Binding a greasy, lysine-edged surface on an HD domain protein

The site on this HD domain protein poses a problem of mixed chemistry. Its helices expose leucine, isoleucine, methionine and phenylalanine, with lysines scattered around them. A binder has to shield the nonpolar side chains from water while leaving the charges solvated or paired. Here the candidate is a 93-residue minibinder that lays two helices across the site.

Target sequence: MLKLIKALVISMKAHKGQKDKAGKKYIFHPIKVAMLSKGYKTKIVALLHDVIEDSEVTIEDLSKHFDEDIVLAIDCITKKGQDYQEYLNIVKNNELARKVKIADLTHNSNLNRLEKITEIDRMRKEKYLKAIEFLRN

Starting binder: MTAAQRAEAIRLLFRYVKFAFQAAEKGISEEDFEDMEEAADAVVKLIKAGGKGPEEAIAAAEKFVKKMEKKHPSFFENADEESKADEGEDQTF

Modelled complex:
Amino acid sequence: MLKLIKALVISMKAHKGQKDKAGKKYIFHPIKVAMLSKGYKTKIVALLHDVIEDSEVTIEDLSKHFDEDIVLAIDCITKKGQDYQEYLNIVKNNELARKVKIADLTHNSNLNRLEKITEIDRMRKEKYLKAIEFLRN
Amino acid sequence: MTAAQRAEAIRLLFRYVKFAFQAAEKGISEEDFEDMEEAADAVVKLIKAGGKGPEEAIAAAEKFVKKMEKKHPSFFENADEESKADEGEDQTF
């Protein structure tokens, strides 16, 4: 049966009522990251990659539904107070987390449709592109 | 669950996911988003094996899917072909 659909519904419930910086439903961010991710397991990780950070969902909760490699990848991609470079190293060393983080950064850096791009947006995009380059190497 | 019920459940589950992905890409109204959230319970019930009476969950999921097929027909283009290509999981997502 489709673990992907379970991941989608868990993510929808976890992000219920949350908005992104543009005021849009936050759930569409993990869905868009999953769309950029290739492969069954990478899409599951993408759908769930922010649920621990942004909700009461725990690693224990996810372990009830998903295999250990998926749960480990979600744990790796969840930032836990590390400095940014240390965090990227942890992500780089997990194949599923690495692929999903590249998709996440790619989505966050693709602001070409915005009519107004601020200097902060440009600086943030540069940071994301550097992180993508690091994760690919 | 009968083979026919399983086939219909798989069809509806795939269409639910396809709708969600199209909604993220193209945008939907607040009303359609609320309908999608409300249908999630039926979707979960269809996933779990040995659940009580799949007829109720199939009917609820079908109600949502048919409503969205009428309102957003372009969201479901090629859904039958994509569903047949992946019995275990969706390769187009």

Every verdict on binding, like every structure, comes from prediction and not from measurement. Each trial mutates the template, meaning the best binder so far, and is judged against it.

Trial 1. The mutation p.Ala40Val scores level with the template and is not kept. In the binder's second helix, Ala40 only grazes target Val9. The larger valine reaches target Met12, and binder Ile47 picks up target Leu2, but binder Val44 loses target Val9. The gains and the loss may simply cancel.

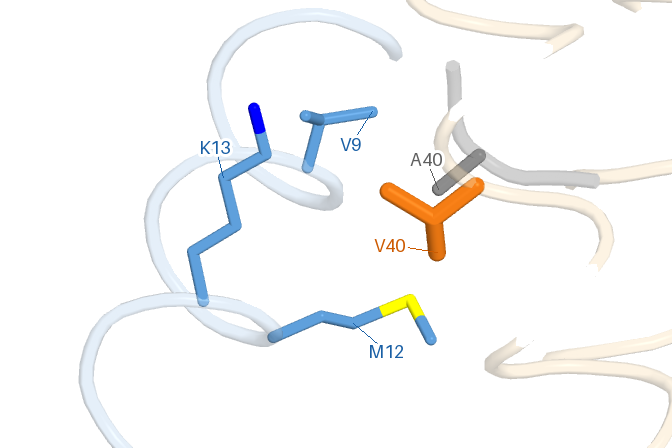
The p.Ala40Val site, with the old side chain in gray, the new one in orange, and target Val9, Met12 and Lys13 in blue. Only one of the repeated predictions is pictured each time, with dashes for its possible hydrogen bonds; the description keeps to bonds found in a majority of the models.

Trial 2. Together, p.Ala23Gly/p.Glu37Met are expected to hurt, so the template stands. Binder Met37 lies against target Met12 and Lys16, which glutamate hardly reaches. In the first helix, however, glycine lacks the methyl group that Ala23 rests on target Phe28, and binder Phe33 and Met36 lose that ring too. Uncovering it plausibly outweighs the new packing, though neither mutation is tested alone.

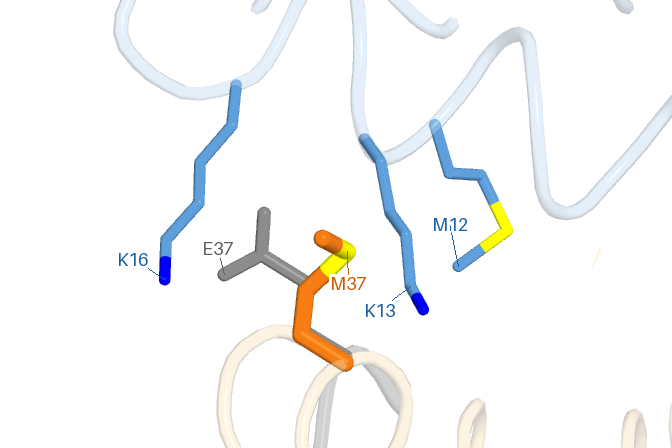
Mutation p.Glu37Met beside target Met12, Lys13 and Lys16.

Trial 3. With p.Ile28Met, the design scores below the template and is dropped. Either side chain touches target Phe28 from the loop between the binder's helices. With methionine, though, binder Ala23 and Phe33 lose that ring and binder Tyr16 loses target Met12, while new contacts form at the target's N-terminus. The stiffer, branched isoleucine may hold its neighbors in place better.

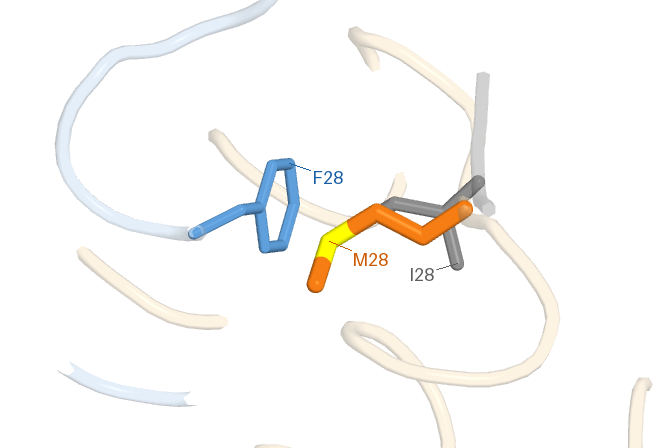
Mutation p.Ile28Met beside target Phe28.

Trial 4. Little change is predicted for p.Phe21Met, and phenylalanine stays. From the binder's first helix, the ring spans target Ile31 and Met35. Methionine keeps only the latter, while a backbone hydrogen bond appears between binder Ala24 and target Lys32, perhaps offsetting the lost packing.

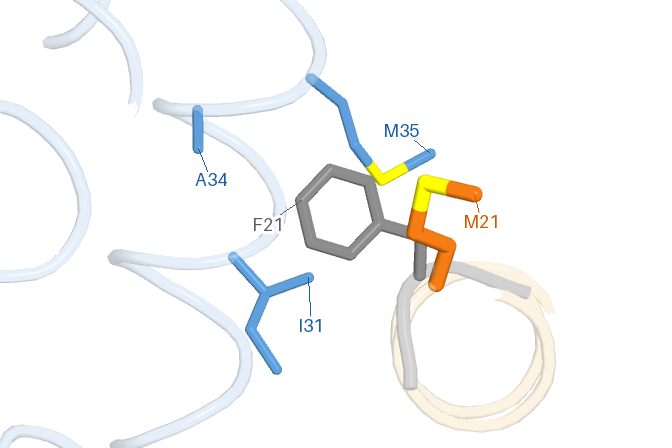
The p.Phe21Met site with target Ile31, Ala34 and Met35.

Trial 5. The p.Phe33Asp variant scores far below the template and is discarded. Phe33, in the binder's second helix, lies against target Lys25, Ile27 and Phe28. The aspartate cannot be placed reliably, so its contacts are unknown. A short carboxylate is presumably a poor substitute for a ring on this largely nonpolar patch, even with a lysine nearby.

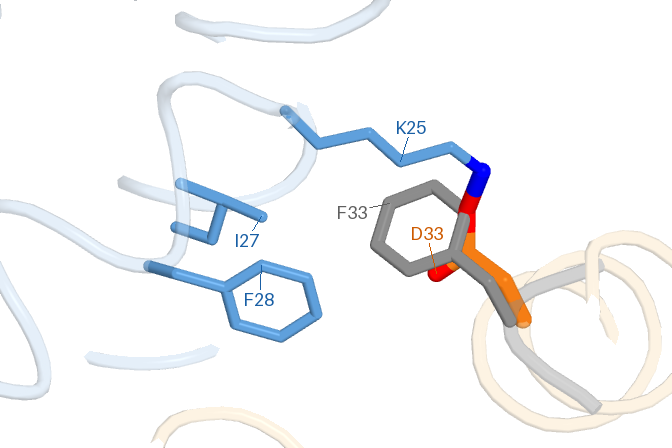
The p.Phe33Asp site with target Lys25, Ile27 and Phe28.

Trial 6. Introducing p.Ala20Thr is expected neither to help nor to hurt, and the template is unchanged. Alanine and threonine both meet target Leu8 from the binder's first helix. There seems to be room for a slightly larger side chain, but it finds no new partner.

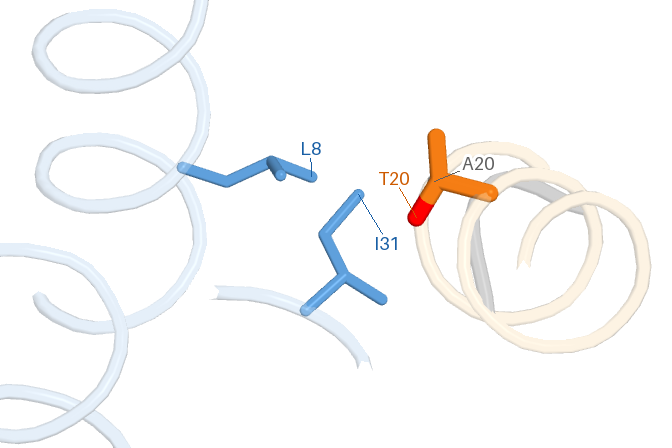
Mutation p.Ala20Thr near target Leu8 and Ile31.

Trial 7. The mutation p.Ala9Leu scores above the template and is carried forward. Neither residue makes a steady target contact from this position in the first helix. Elsewhere, binder Ala40 gains target Met12 and binder Lys48 approaches the like charge of target Lys13, while binder Met36 and Ile47 lose target Phe28 and Ile5, respectively. These shifts do not readily explain the gain.

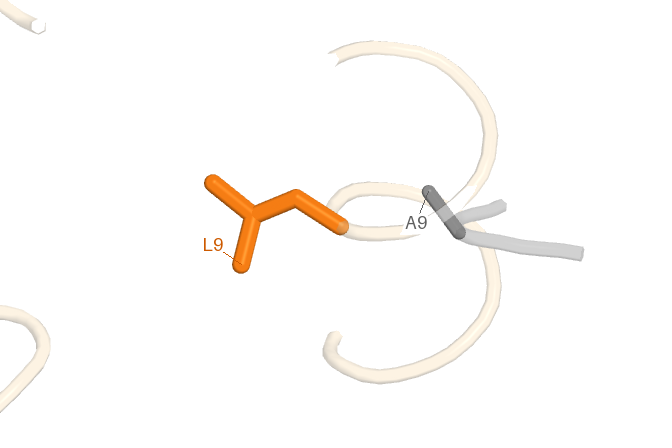
The p.Ala9Leu site, with no target residue close enough to be drawn.

Trial 8. The pair p.Met36Phe/p.Thr92Tyr scores about the same as the template and is not adopted. In the binder's second helix, Phe36 covers target Met12 as methionine does. In the binder's tail, position 92 trades a glancing contact with target Leu2 for equally faint ones with target Leu4 and Lys43. Neither mutation adds a firm partner.

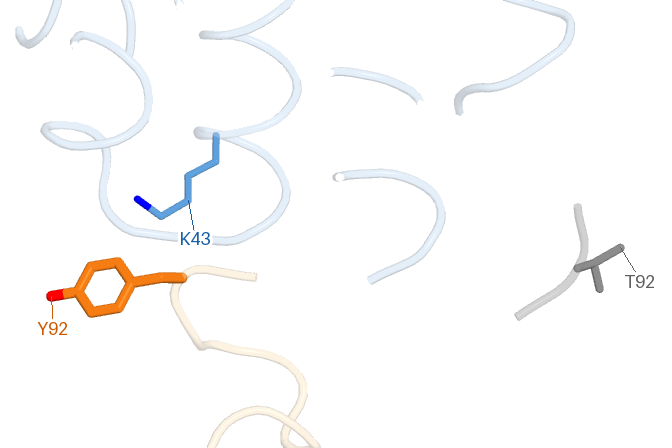
Mutation p.Thr92Tyr near target Lys43, with the old binder laid onto the new pose.

Trial 9. Making p.Ala20Phe is expected to hurt badly, so alanine remains. Where alanine touches only target Leu8, the ring also reaches target Met12, Ile27, Phe28 and Ile31. Meanwhile binder Tyr16 loses target Met12, and binder Ile28 loses target Phe28. Since threonine is tolerated, the likely trouble is bulk: a large side chain can collect contacts of its own while prying its neighbors away.

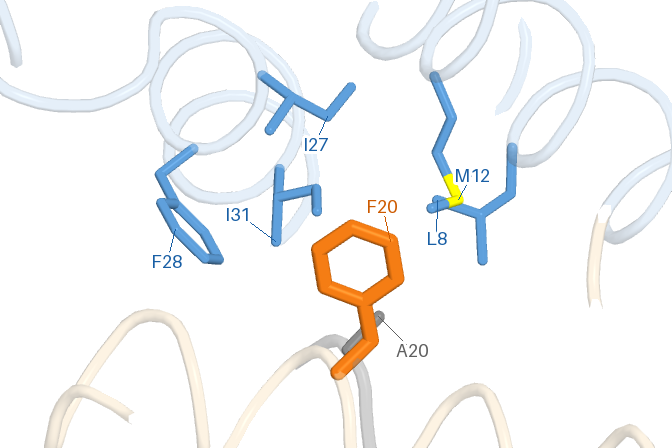
Mutation p.Ala20Phe among target Leu8, Met12, Ile27, Phe28 and Ile31.

Trial 10. With p.Phe33Tyr, the binder scores below the template, which keeps its phenylalanine. Both rings contact target Lys25, Ile27 and Phe28, so the partners alone do not account for the drop. The hydroxyl may be costly to remove from water here, a reading that also fits the aspartate result.

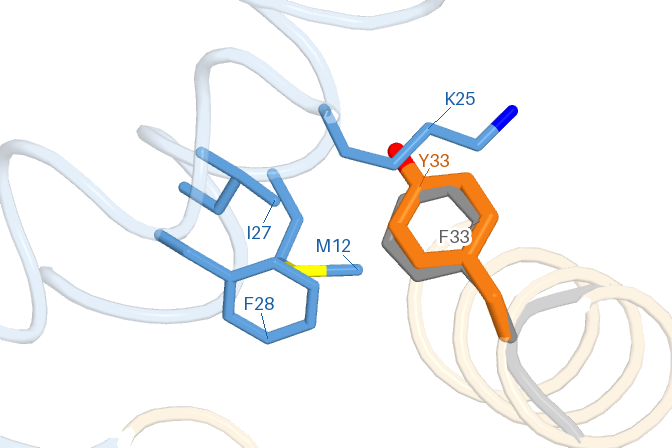
The p.Phe33Tyr site with target Met12, Lys25, Ile27 and Phe28.

Trial 11. The combination p.Met36Phe/p.Gln91Asp is expected to help, and both mutations enter the template. Binder position 36 still rests on target Met12, and tail position 91 has no steady contact before or after. An added negative charge may suit this lysine-rich target, especially as Phe36 brings no gain with a different partner in trial 8. Neither mutation is tested alone, however, so the credit stays with the pair.

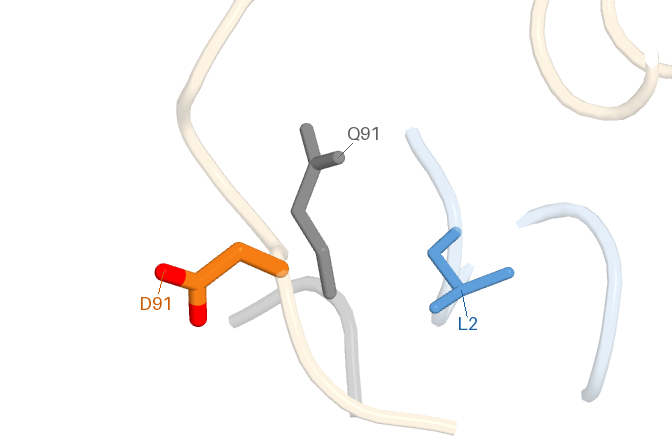
Mutation p.Gln91Asp near target Leu2.

Trial 12. The p.Leu13Ser variant scores above the template and replaces it. In the binder's first helix, serine keeps leucine's contact with target Ile5 and adds target Met1. Binder Leu9 now reaches target Leu2, binder Val17 gains target Leu4, and binder Ala20 moves from target Leu8 to Ile31, although binder Asp86 lets go of target Met1. The smaller side chain may allow the helix to settle more comfortably against the target's N-terminal end.

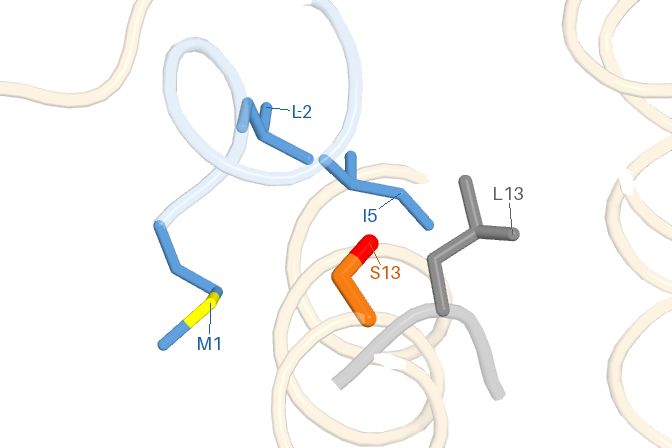
Mutation p.Leu13Ser beside target Met1, Leu2 and Ile5.

Trial 13. No clear difference is predicted for p.Ile10Lys, and isoleucine is retained. Both residues lie against target Met1 and Leu2 from the first helix, lysine presumably using its hydrocarbon stem. In the tail, binder Asp90 gains target Lys3, while binder Asp91 loses its packing on target Met1 and its hydrogen bonds to the target backbone at Met1 and Leu2. Those bonds therefore appear replaceable.

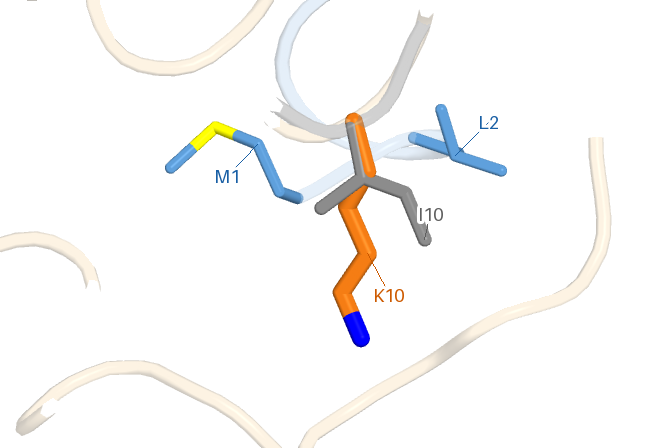
The p.Ile10Lys site with target Met1 and Leu2.

Trial 14. The mutation p.Phe36Tyr is expected to hurt and is set aside. In the current template, binder Phe36 bridges target Met12 and Ile31, whereas tyrosine holds only Met12. Binder Tyr16, Phe21 and Val44 also lose target Met12, Ala34 and Lys13, respectively. Fitting a hydroxyl into this nonpolar region seems to loosen packing along both binder helices.

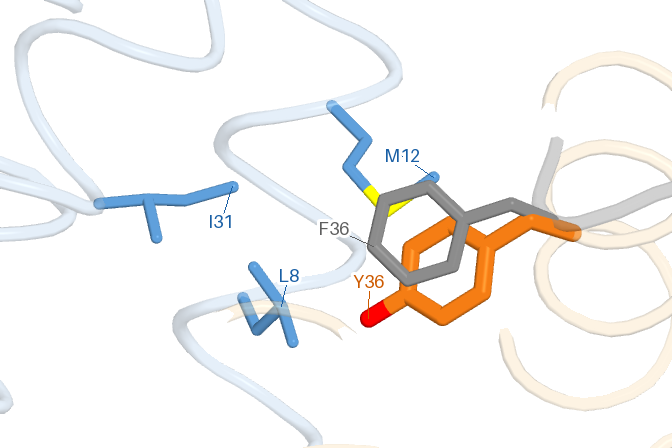
Mutation p.Phe36Tyr among target Leu8, Met12 and Ile31.

Trial 15. Combining p.Phe21Leu/p.Phe36Gln gives a design that scores far below the template, and neither mutation is kept. Binder Phe21 covers target Ile31, Ala34 and Met35, but leucine reaches only Met35. Binder Gln36 retains target Met12 and likewise gives up Ile31. Binder Ile28 slips off target Phe28, and the tail loses packing on target Met1 and Tyr40. Removing both rings from target Ile31 is a plausible cause, though their shares cannot be separated.

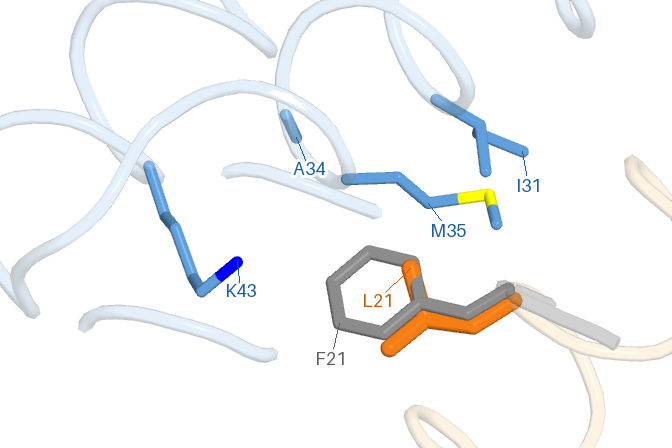
The p.Phe21Leu site with target Ile31, Ala34, Met35 and Lys43.

Trial 16. The p.Glu25Asp variant scores on a par with the template, so glutamate stays. At the end of the binder's first helix, either acid touches target Met35, and aspartate also forms a salt bridge with target Lys32. The bridge may earn little because both charges are already well served by water.

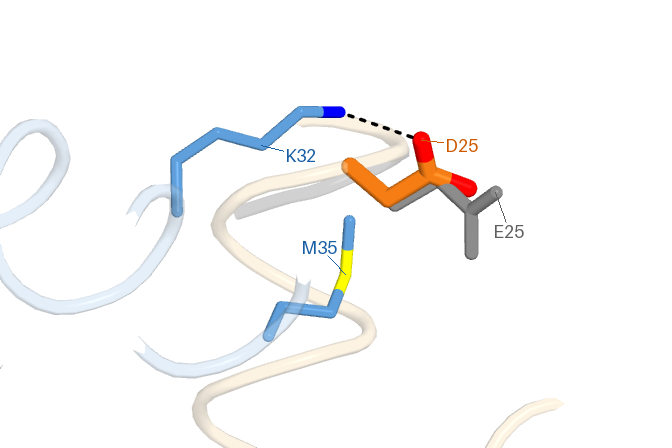
Mutation p.Glu25Asp beside target Lys32 and Met35.

Trial 17. The pair p.Val17Ile/p.Thr92Asp is expected to make little difference and is not carried forward. In the binder's first helix, isoleucine meets target Leu4 and Ile5 just as valine does. In the tail, Thr92 only brushes target Leu2 and Lys3, whereas aspartate makes a backbone hydrogen bond with that lysine. One bond from a probably mobile loop may be worth little.

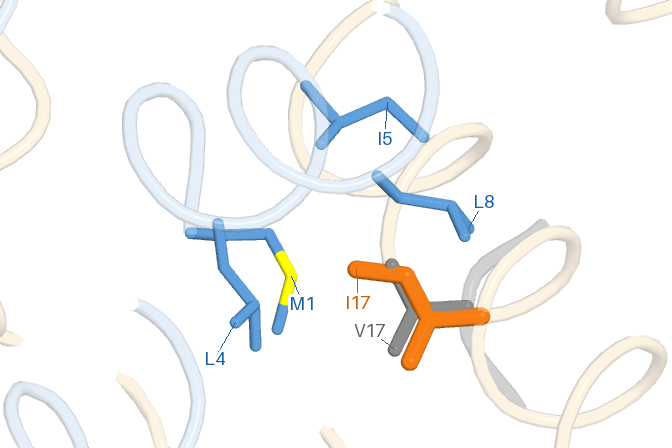
The p.Val17Ile site with target Met1, Leu4, Ile5 and Leu8.

Trial 18. With p.Ala24Val/p.Phe36Glu, the design scores far below the template, which stands. Binder Ala24 sits against target Phe28 and Ile31, and binder Phe36 against target Met12 and Ile31, but neither replacement can be positioned with confidence. A charge at position 36 would plausibly be costly, in keeping with the tyrosine result, and valine may crowd a close fit. Either or both could be responsible.

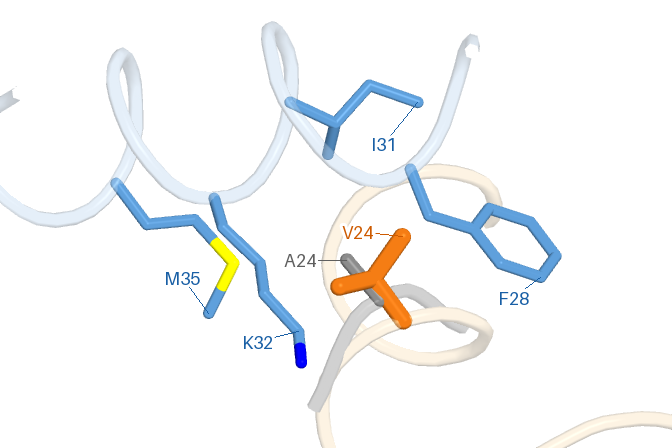
Mutation p.Ala24Val with target Phe28, Ile31, Lys32 and Met35.

The best design overall is the template from trial 12, carrying p.Ala9Leu/p.Leu13Ser/p.Met36Phe/p.Gln91Asp. It scores far above the starting binder, and its interface is predicted with confidence.

Final binder: MTAAQRAELIRLSFRYVKFAFQAAEKGISEEDFEDFEEAADAVVKLIKAGGKGPEEAIAAAEKFVKKMEKKHPSFFENADEESKADEGEDDTF

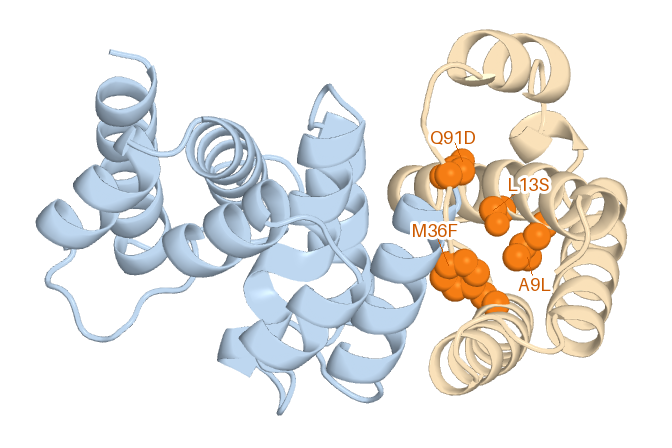
The whole final complex, with the target in pale blue, the binder in pale orange, and side chains that differ from the start as orange spheres.

For this target, the predictions favor nonpolar cover over its Met12, Ile27, Phe28, Ile31 and Met35. Phenylalanine serves well at binder positions 33 and 36, where even an added hydroxyl is expected to hurt. Binder position 21 takes phenylalanine, with methionine tolerated in the starting design, and binder position 28 prefers isoleucine to methionine.

Between these large groups, the predictions favor small side chains on the binder's first helix: serine over leucine at 13, and alanine or threonine at 20. Alanine is also the safer choice at 23 and 24, although that evidence comes only from paired mutations. Near the target's N-terminus, binder Leu9 is favored, as is Asp91 when introduced with Phe36. Extra salt bridges and hydrogen bonds at the rim bring little predicted benefit. The things to avoid are bulk at binder position 20, polar or charged groups at 33 and 36, and changes that pull several binder residues away from target Phe28 or Ile31.